A leucine at the end of a short helix sat at the center of this site on the HigA family addiction module antidote protein from Rhizobium rosettiformans. The binder was an antibody Fv. All structures and binding outcomes here were computed, and none was measured.

Target sequence: MSDFPPVHPGEVLIGDFLKPLGLSQKVLAKALCISQTHISDVVNGRRAISAETALRLSRYFGTTAEFWIGMQATYELELARDHYQHIIDAEVKPCIA

Starting Fv: VH: EVQLVESGGGLVQPGGSLRLSCAASEFTLEKDVMSWVRQAPGKGLEWVSVIKLRDFTRYADSVKGRFTISRDNSKNTLYLQMNSLRAEDTGVYYCARLEKLALDYWGQGTLVTVSS VL: DIQMTQSPSSLSASVGDRVTITCQASQDVDNVLNWYQQKPGKAPKLLIFDATSLQTGVPSRFSASGSGTDFTFTISSLQPEDIATYYCHQGFSIIGTFGQGTRLEIK

Backbone model:
Amino acid sequence: MSDFPPVHPGEVLIGDFLKPLGLSQKVLAKALCISQTHISDVVNGRRAISAETALRLSRYFGTTAEFWIGMQATYELELARDHYQHIIDAEVKPCIA
Amino acid sequence: EVQLVESGGGLVQPGGSLRLSCAASEFTLEKDVMSWVRQAPGKGLEWVSVIKLRDFTRYADSVKGRFTISRDNSKNTLYLQMNSLRAEDTGVYYCARLEKLALDYWGQGTLVTVSS
Amino acid sequence: DIQMTQSPSSLSASVGDRVTITCQASQDVDNVLNWYQQKPGKAPKLLIFDATSLQTGVPSRFSASGSGTDFTFTISSLQPEDIATYYCHQGFSIIGTFGQGTRLEIK
Repeated sequence: MSDFPPVHPGEVLIGDFLKPLGLSQKVLAKALCISQTHISDVVNGRRAISAETALRLSRYFGTTAEFWIGMQATYELELARDHYQHIIDAEVKPCIA
Repeated sequence: EVQLVESGGGLVQPGGSLRLSCAASEFTLEKDVMSWVRQAPGKGLEWVSVIKLRDFTRYADSVKGRFTISRDNSKNTLYLQMNSLRAEDTGVYYCARLEKLALDYWGQGTLVTVSS
Repeated sequence: DIQMTQSPSSLSASVGDRVTITCQASQDVDNVLNWYQQKPGKAPKLLIFDATSLQTGVPSRFSASGSGTDFTFTISSLQPEDIATYYCHQGFSIIGTFGQGTRLEIK
């Protein structure tokens, strides 16, 4: 179990892309052709990065879409580990080969 | 004082290769968005390449597949590897930092001449 | 690609004149429009970013306005040291594209 909360990909978006570039959420939303509310929700951790949003981000920033989707999946998995791992360890036995 | 110093320019035959370097002093390249911009003799400015945080890169269509931007954070140095050079690649090559979506610091440039 | 068109391509003015250069983007670039000065034999220097914001150390005689697609750059009282080529640049596509430049000469 991690001693720290899992990192939402919105934190990476603001910390590694928006802030270093001086890029506002308004300009990003316009560039991605999606609503400013959508971007705000992602940045603040209220909305997952969907496949469509990952494709838009990858086209604009020159990343892969897998970069964004992978961070989203990692975030969701770490949340699930924090909440369910103890229960799963008790309920599910490893398969013996 | 912040300085960017380009080197590695010179005369090269078509089809040849050059590696340009850009050394930074008094700031750390690792966290900055860095770019190469070129200017053909008597012509305007043309974006060539950019390297972003986490080393994501983009290239102008005219150089894609032939040029590679990279950096060595231990040497605080930006590079442009130029392969399969053509006459139209002739010009002064500047490195520049992108901040607030503007190129706020520029080096003095290094001349690349591609000629038979 | 976002095309940037500057007007005029060149101009000649006297010391003390008000000089105006325009720049038009082929699509909406919001406020992400920058202006650079390039003196002969030198690297470009950033003067204005974010359409209207003066870079640190740039004299107050330089100013700019506009948003969206139409932008204006002004030198309120031309000085001899202002002889240069001036470029607009849209940063909306991050690196973006440059205008073709405006060559400014002193009469």

Numbering runs sequentially along each chain. Binder residues are marked heavy or light, and all others belong to the target. The starting Fv, which was the first lead, met L21 with heavy CDR3, D16 and F17 with heavy CDR2, and K26, V27 and K30 with the light chain.

## Round 1

Against the target, the heavy L53I/light D30N variant was predicted to perform far worse than the current lead. Heavy L53 had rested against D16, while light D30 had formed salt bridges with K26 and K30. Asparagine lacks the charge for that pairing, but the variant could not be placed reliably, so its contacts were unknown.

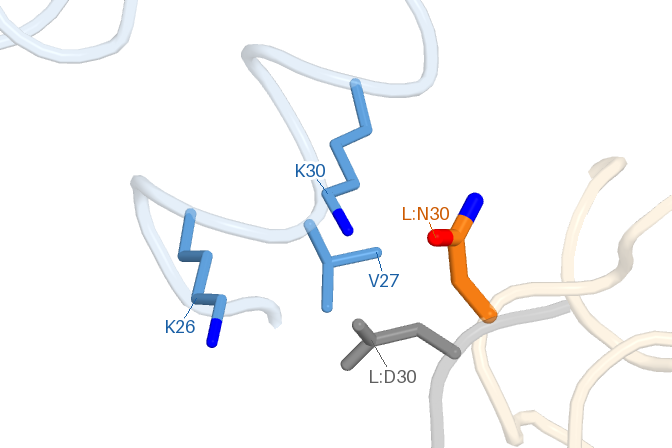
Light D30N beside target K26, V27 and K30, with the old side chain gray, the new one orange and target residues blue. These views use one predicted model apiece and draw its polar contacts as dashes; a bond that most other predictions lack is treated as absent in the text.

## Round 2

The computed outcome of light D28E/D30W was a large loss of binding. Both aspartates had paired with K30. Glutamate kept the charge on a longer arm, whereas tryptophan traded it for bulk. Again no dependable pose emerged, though disrupted lysine pairing was a plausible cause.

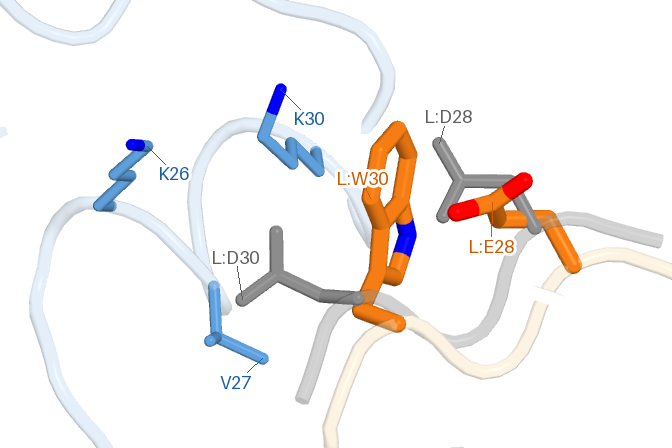
Light D28E/D30W with target K26, V27 and K30.

## Round 3

Heavy R54Y/R58Q was modelled as stabilizing for binding and became the current lead. Heavy R54 had made a salt bridge with D16 and leaned on F67. Tyrosine hydrogen-bonded to D16 instead, and its ring lay against V12, F17 and F67. In place of arginine, heavy Q58 kept the hydrogen bond to the Y60 backbone and settled against F61 and G62, while heavy F56 also reached G62. Closer packing may have helped, but neither substitution could take sole credit.

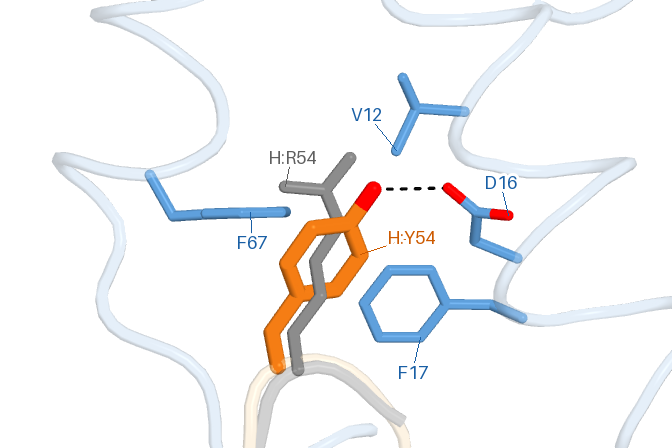
Heavy R54Y with target V12, D16, F17 and F67.

## Round 4

Introducing heavy L101Y/light S93F sharply decreased predicted affinity. Heavy L101 had nestled against L21 and L23. Tyrosine kept L23 and the backbone hydrogen bond to L21 but stopped packing against that leucine, and heavy K100 lost its own backbone bond to it. Light F93 pressed on Y60, which serine had only grazed. The larger ring at heavy 101 may have shifted the loop.

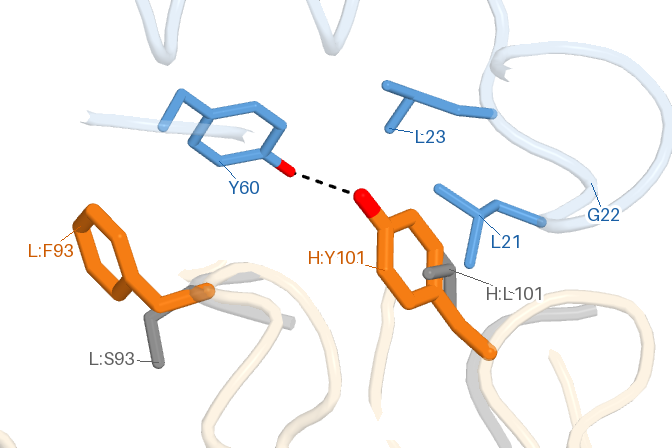
Heavy L101Y and light S93F with target L21, G22, L23 and Y60.

## Round 5

Judged against the current lead, heavy K52L/E99A conferred improved predicted binding, and it was carried forward. Heavy K52 had hydrogen-bonded to the F61 backbone. Leucine packed against both F17 and F61, a natural setting for a nonpolar side chain, and heavy Q58 took over the hydrogen bond. Heavy 99 only skimmed P20 and L21 before and after, although neighboring heavy L98 now met L21. Either substitution could have contributed.

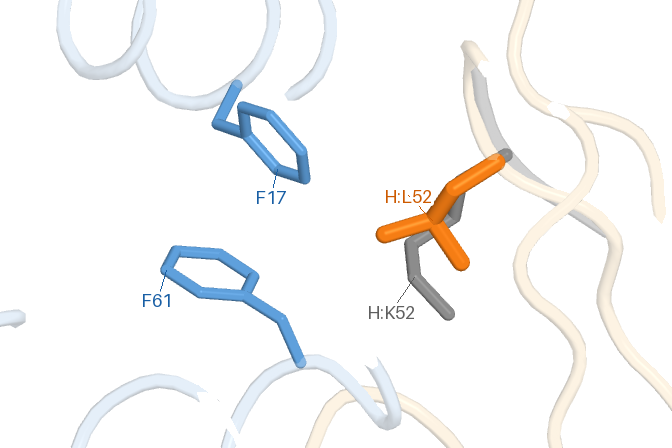
Heavy K52L with target F17 and F61.

## Round 6

What heavy K31D/light V29I did to modelled binding was leave it about as it was. Heavy 31 merely brushed P20 with either charge, and light 29 made no lasting contact with either side chain.

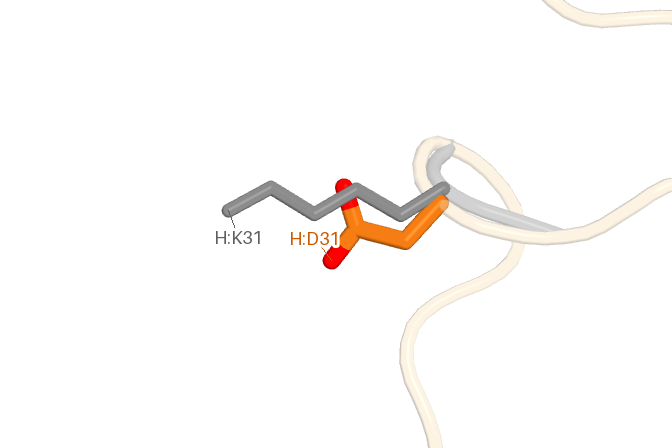
Heavy K31D, with no target residue near enough to draw.

## Round 7

The heavy L29V/light N31T variant was predicted to perform on par with the current lead. Heavy 29 stayed off the interface, and threonine at light 31 gave up only a glancing contact with V27.

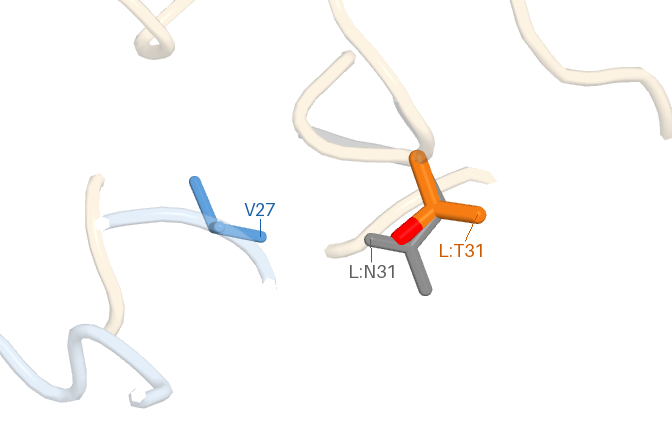
Light N31T with target V27.

## Round 8

The expected outcome of heavy L53I/light F92K was a steep loss of binding. Light F92 had covered V27, K30 and A31. Lysine retained only A31 and the backbone hydrogen bond to Y60, and put a positive charge near the target's lysines. Light D30 lost K26 and V27. Heavy I53 kept D16 but lost P20, and heavy L52 left F61. With both chains disturbed, the cause could not be narrowed to one.

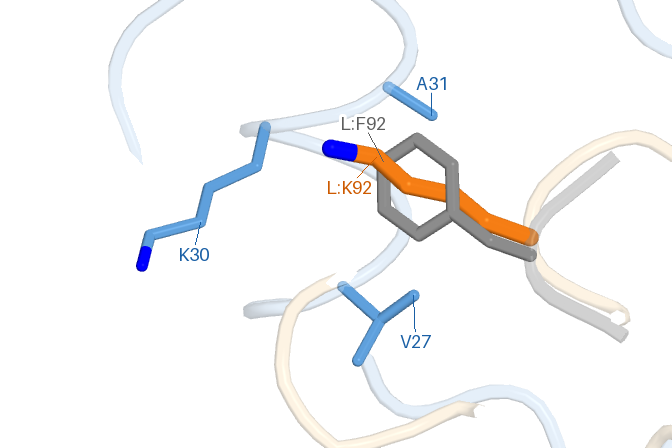
Light F92K with target V27, K30 and A31.

## Round 9

Heavy T57D/light F92V was computed to be destabilizing for binding. Heavy 57 stayed at the fringe of G62. Valine at light 92 preserved the backbone bond to Y60 but none of the ring's packing, and light D30 lost its hold on K30. The ring may therefore have helped position that salt bridge.

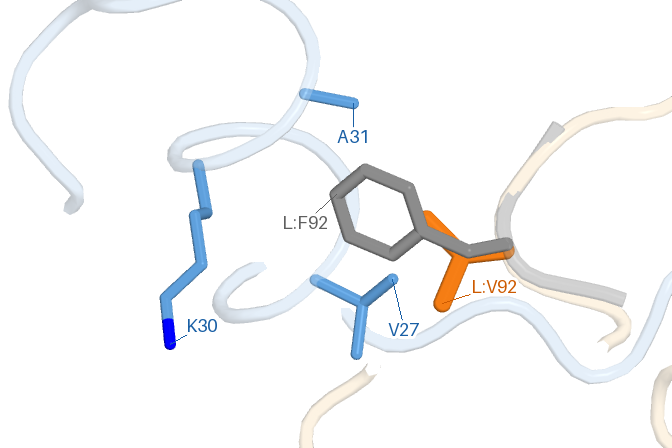
Light F92V with target V27, K30 and A31.

## Round 10

Introducing light S53T/I95R left predicted affinity essentially unchanged. Neither position engaged the target before or after. Nearby, light I94 traded F61 for L21 and light D30 slipped off V27, apparently at little net cost.

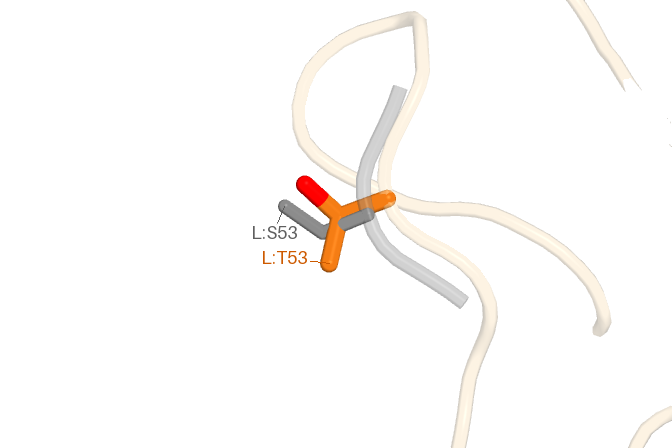
Light S53T, with no target residue close enough to show.

## Round 11

Heavy Y54R/light S53T conferred no real change in modelled binding relative to the current lead. Arginine restored the D16 salt bridge and kept F67 but gave up V12 and F17, and heavy F56 lost G62. Light 53 remained out of contact. The salt bridge seemed to offset the lost packing, which cast doubt on tyrosine as the source of the round 3 gain.

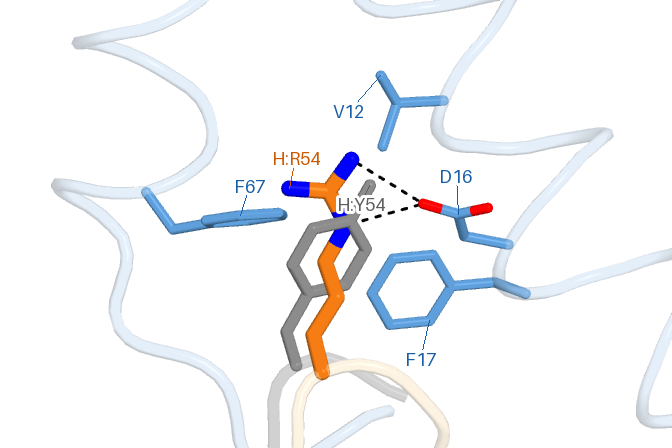
Heavy Y54R with target V12, D16, F17 and F67.

## Round 12

Heavy L98V/light S93D left computed binding much as it was. The shorter valine drew back from L21, while heavy V33 picked up P20, perhaps in compensation. Light 93 lost only its faint contact with Y60.

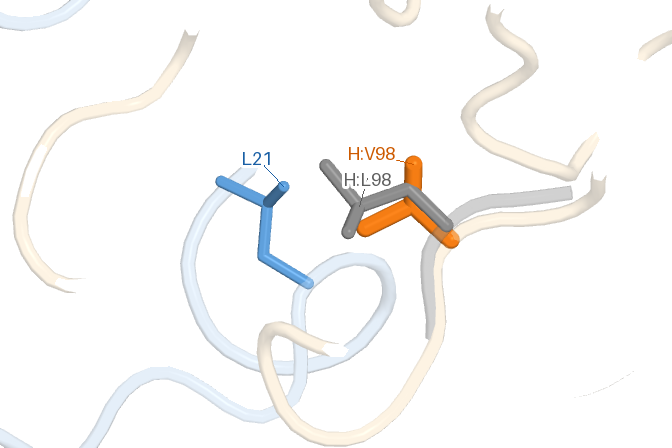
Heavy L98V with target L21.

## Round 13

The heavy F56L/Q58L variant was predicted to perform worse than the current lead. Leucine at heavy 56 kept F17 and T63 but missed G62 and F67. At heavy 58, it could not replace glutamine's hydrogen bonds to the Y60 and F61 backbone. Heavy L52 also lost F17, and heavy L98 lost L21. Reduced packing and lost polar pairing may both have mattered.

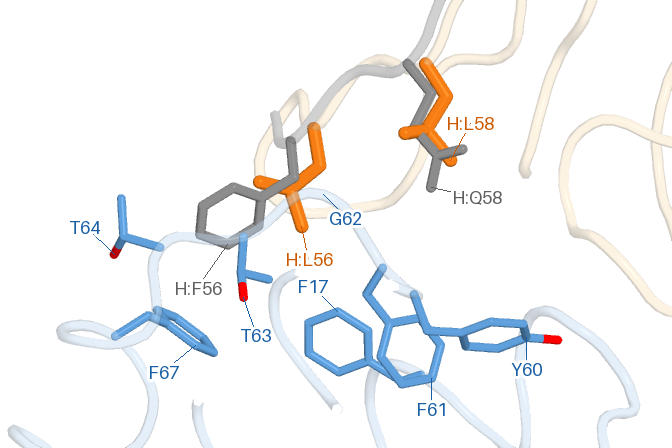
Heavy F56L/Q58L with target F17, Y60, F61, G62, T63 and F67.

## Round 14

The modelled outcome of light F92L/I94L was a loss of binding. Leucine at light 92 kept the backbone bond to Y60 but no longer covered V27, K30 or A31, and light D30 left V27. Light L94 retained Y60 and F61 and added L21, so the missing ring was the likelier cause.

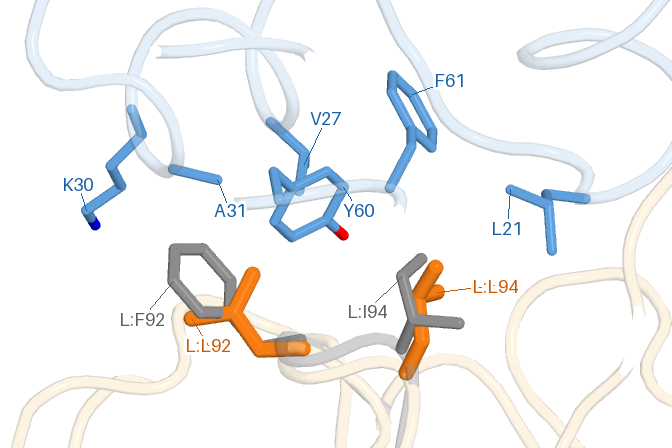
Light F92L/I94L with target L21, V27, K30, A31, Y60 and F61.

## Round 15

Heavy L101F/light F92L was predicted to be strongly destabilizing for binding. Light L92 again lacked the ring's packing, and light D30 lost its K26 salt bridge. Heavy F101 kept leucine's contacts and added G22, but the backbone bond of heavy K100 moved from L21 to P20, and heavy L53 left P20. As in round 4, a ring at heavy 101 may have displaced the loop.

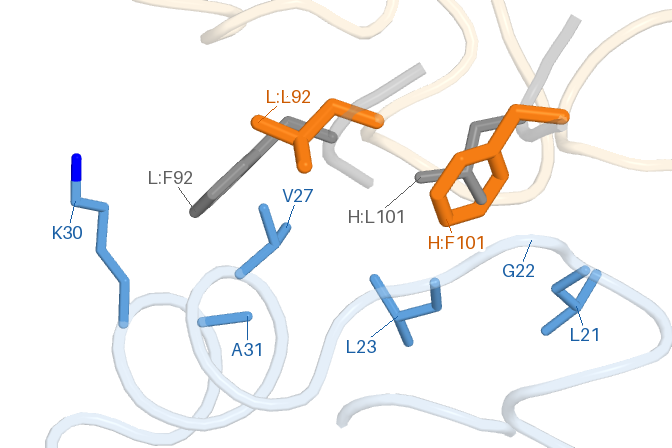
Heavy L101F and light F92L with target L21, G22, L23, V27, K30 and A31.

## Round 16

Introducing heavy Q58R/A99D decreased expected affinity. Arginine bonded to the Y60 backbone but not to that of F61, which glutamine had also reached. Aspartate, like alanine, hardly met P20 and L21, but it put an acid back at heavy 99. The lost bond, the added charge or both could have been responsible.

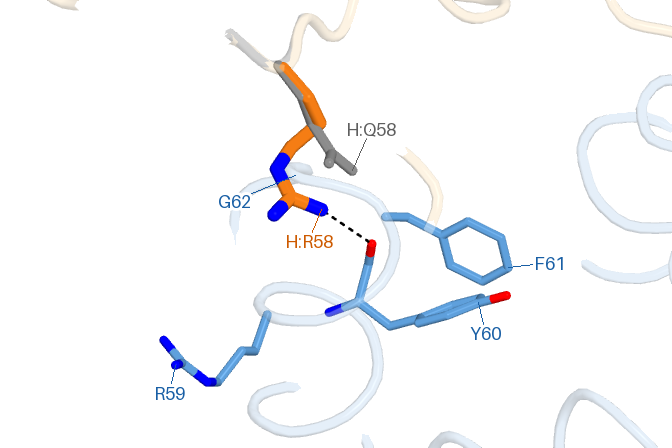
Heavy Q58R with target R59, Y60, F61 and G62.

## What the predictions favor

The best design came from round 5 and carried heavy K52L/R54Y/R58Q/E99A. It had a confidently modelled interface and was predicted to bind far better than the starting Fv.

Final Fv: VH: EVQLVESGGGLVQPGGSLRLSCAASEFTLEKDVMSWVRQAPGKGLEWVSVILLYDFTQYADSVKGRFTISRDNSKNTLYLQMNSLRAEDTGVYYCARLAKLALDYWGQGTLVTVSS VL: DIQMTQSPSSLSASVGDRVTITCQASQDVDNVLNWYQQKPGKAPKLLIFDATSLQTGVPSRFSASGSGTDFTFTISSLQPEDIATYYCHQGFSIIGTFGQGTRLEIK

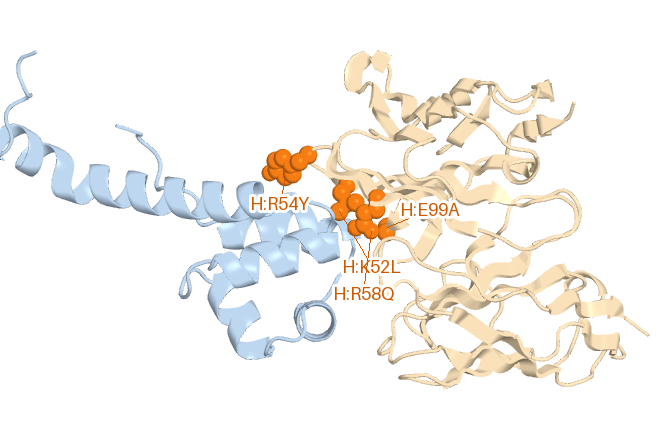
The final complex, with the target pale blue, the binder pale orange and side chains changed from the start as orange spheres.

Since substitutions came in pairs, preferences at single positions remain inferences. Around F17, F61 and F67, the predictions favored leucine at heavy 52 and phenylalanine at heavy 56, with glutamine at heavy 58 bonding to the target backbone. Either tyrosine or arginine at heavy 54 served D16. At L21, they favored leucine at heavy 101, backbone bonds from heavy 100 and 101, and a small neutral residue at heavy 99. The helix bearing K26, V27 and K30 was best matched by aspartates at light 28 and 30 and phenylalanine at light 92, with a branched nonpolar residue at light 94 against Y60 and F61.

The changes to avoid, each seen only in variants with weaker predicted binding, were removing the charge at light 30, replacing the ring at light 92 or heavy 56, placing a ring at heavy 101, using isoleucine at heavy 53 and giving up glutamine at heavy 58.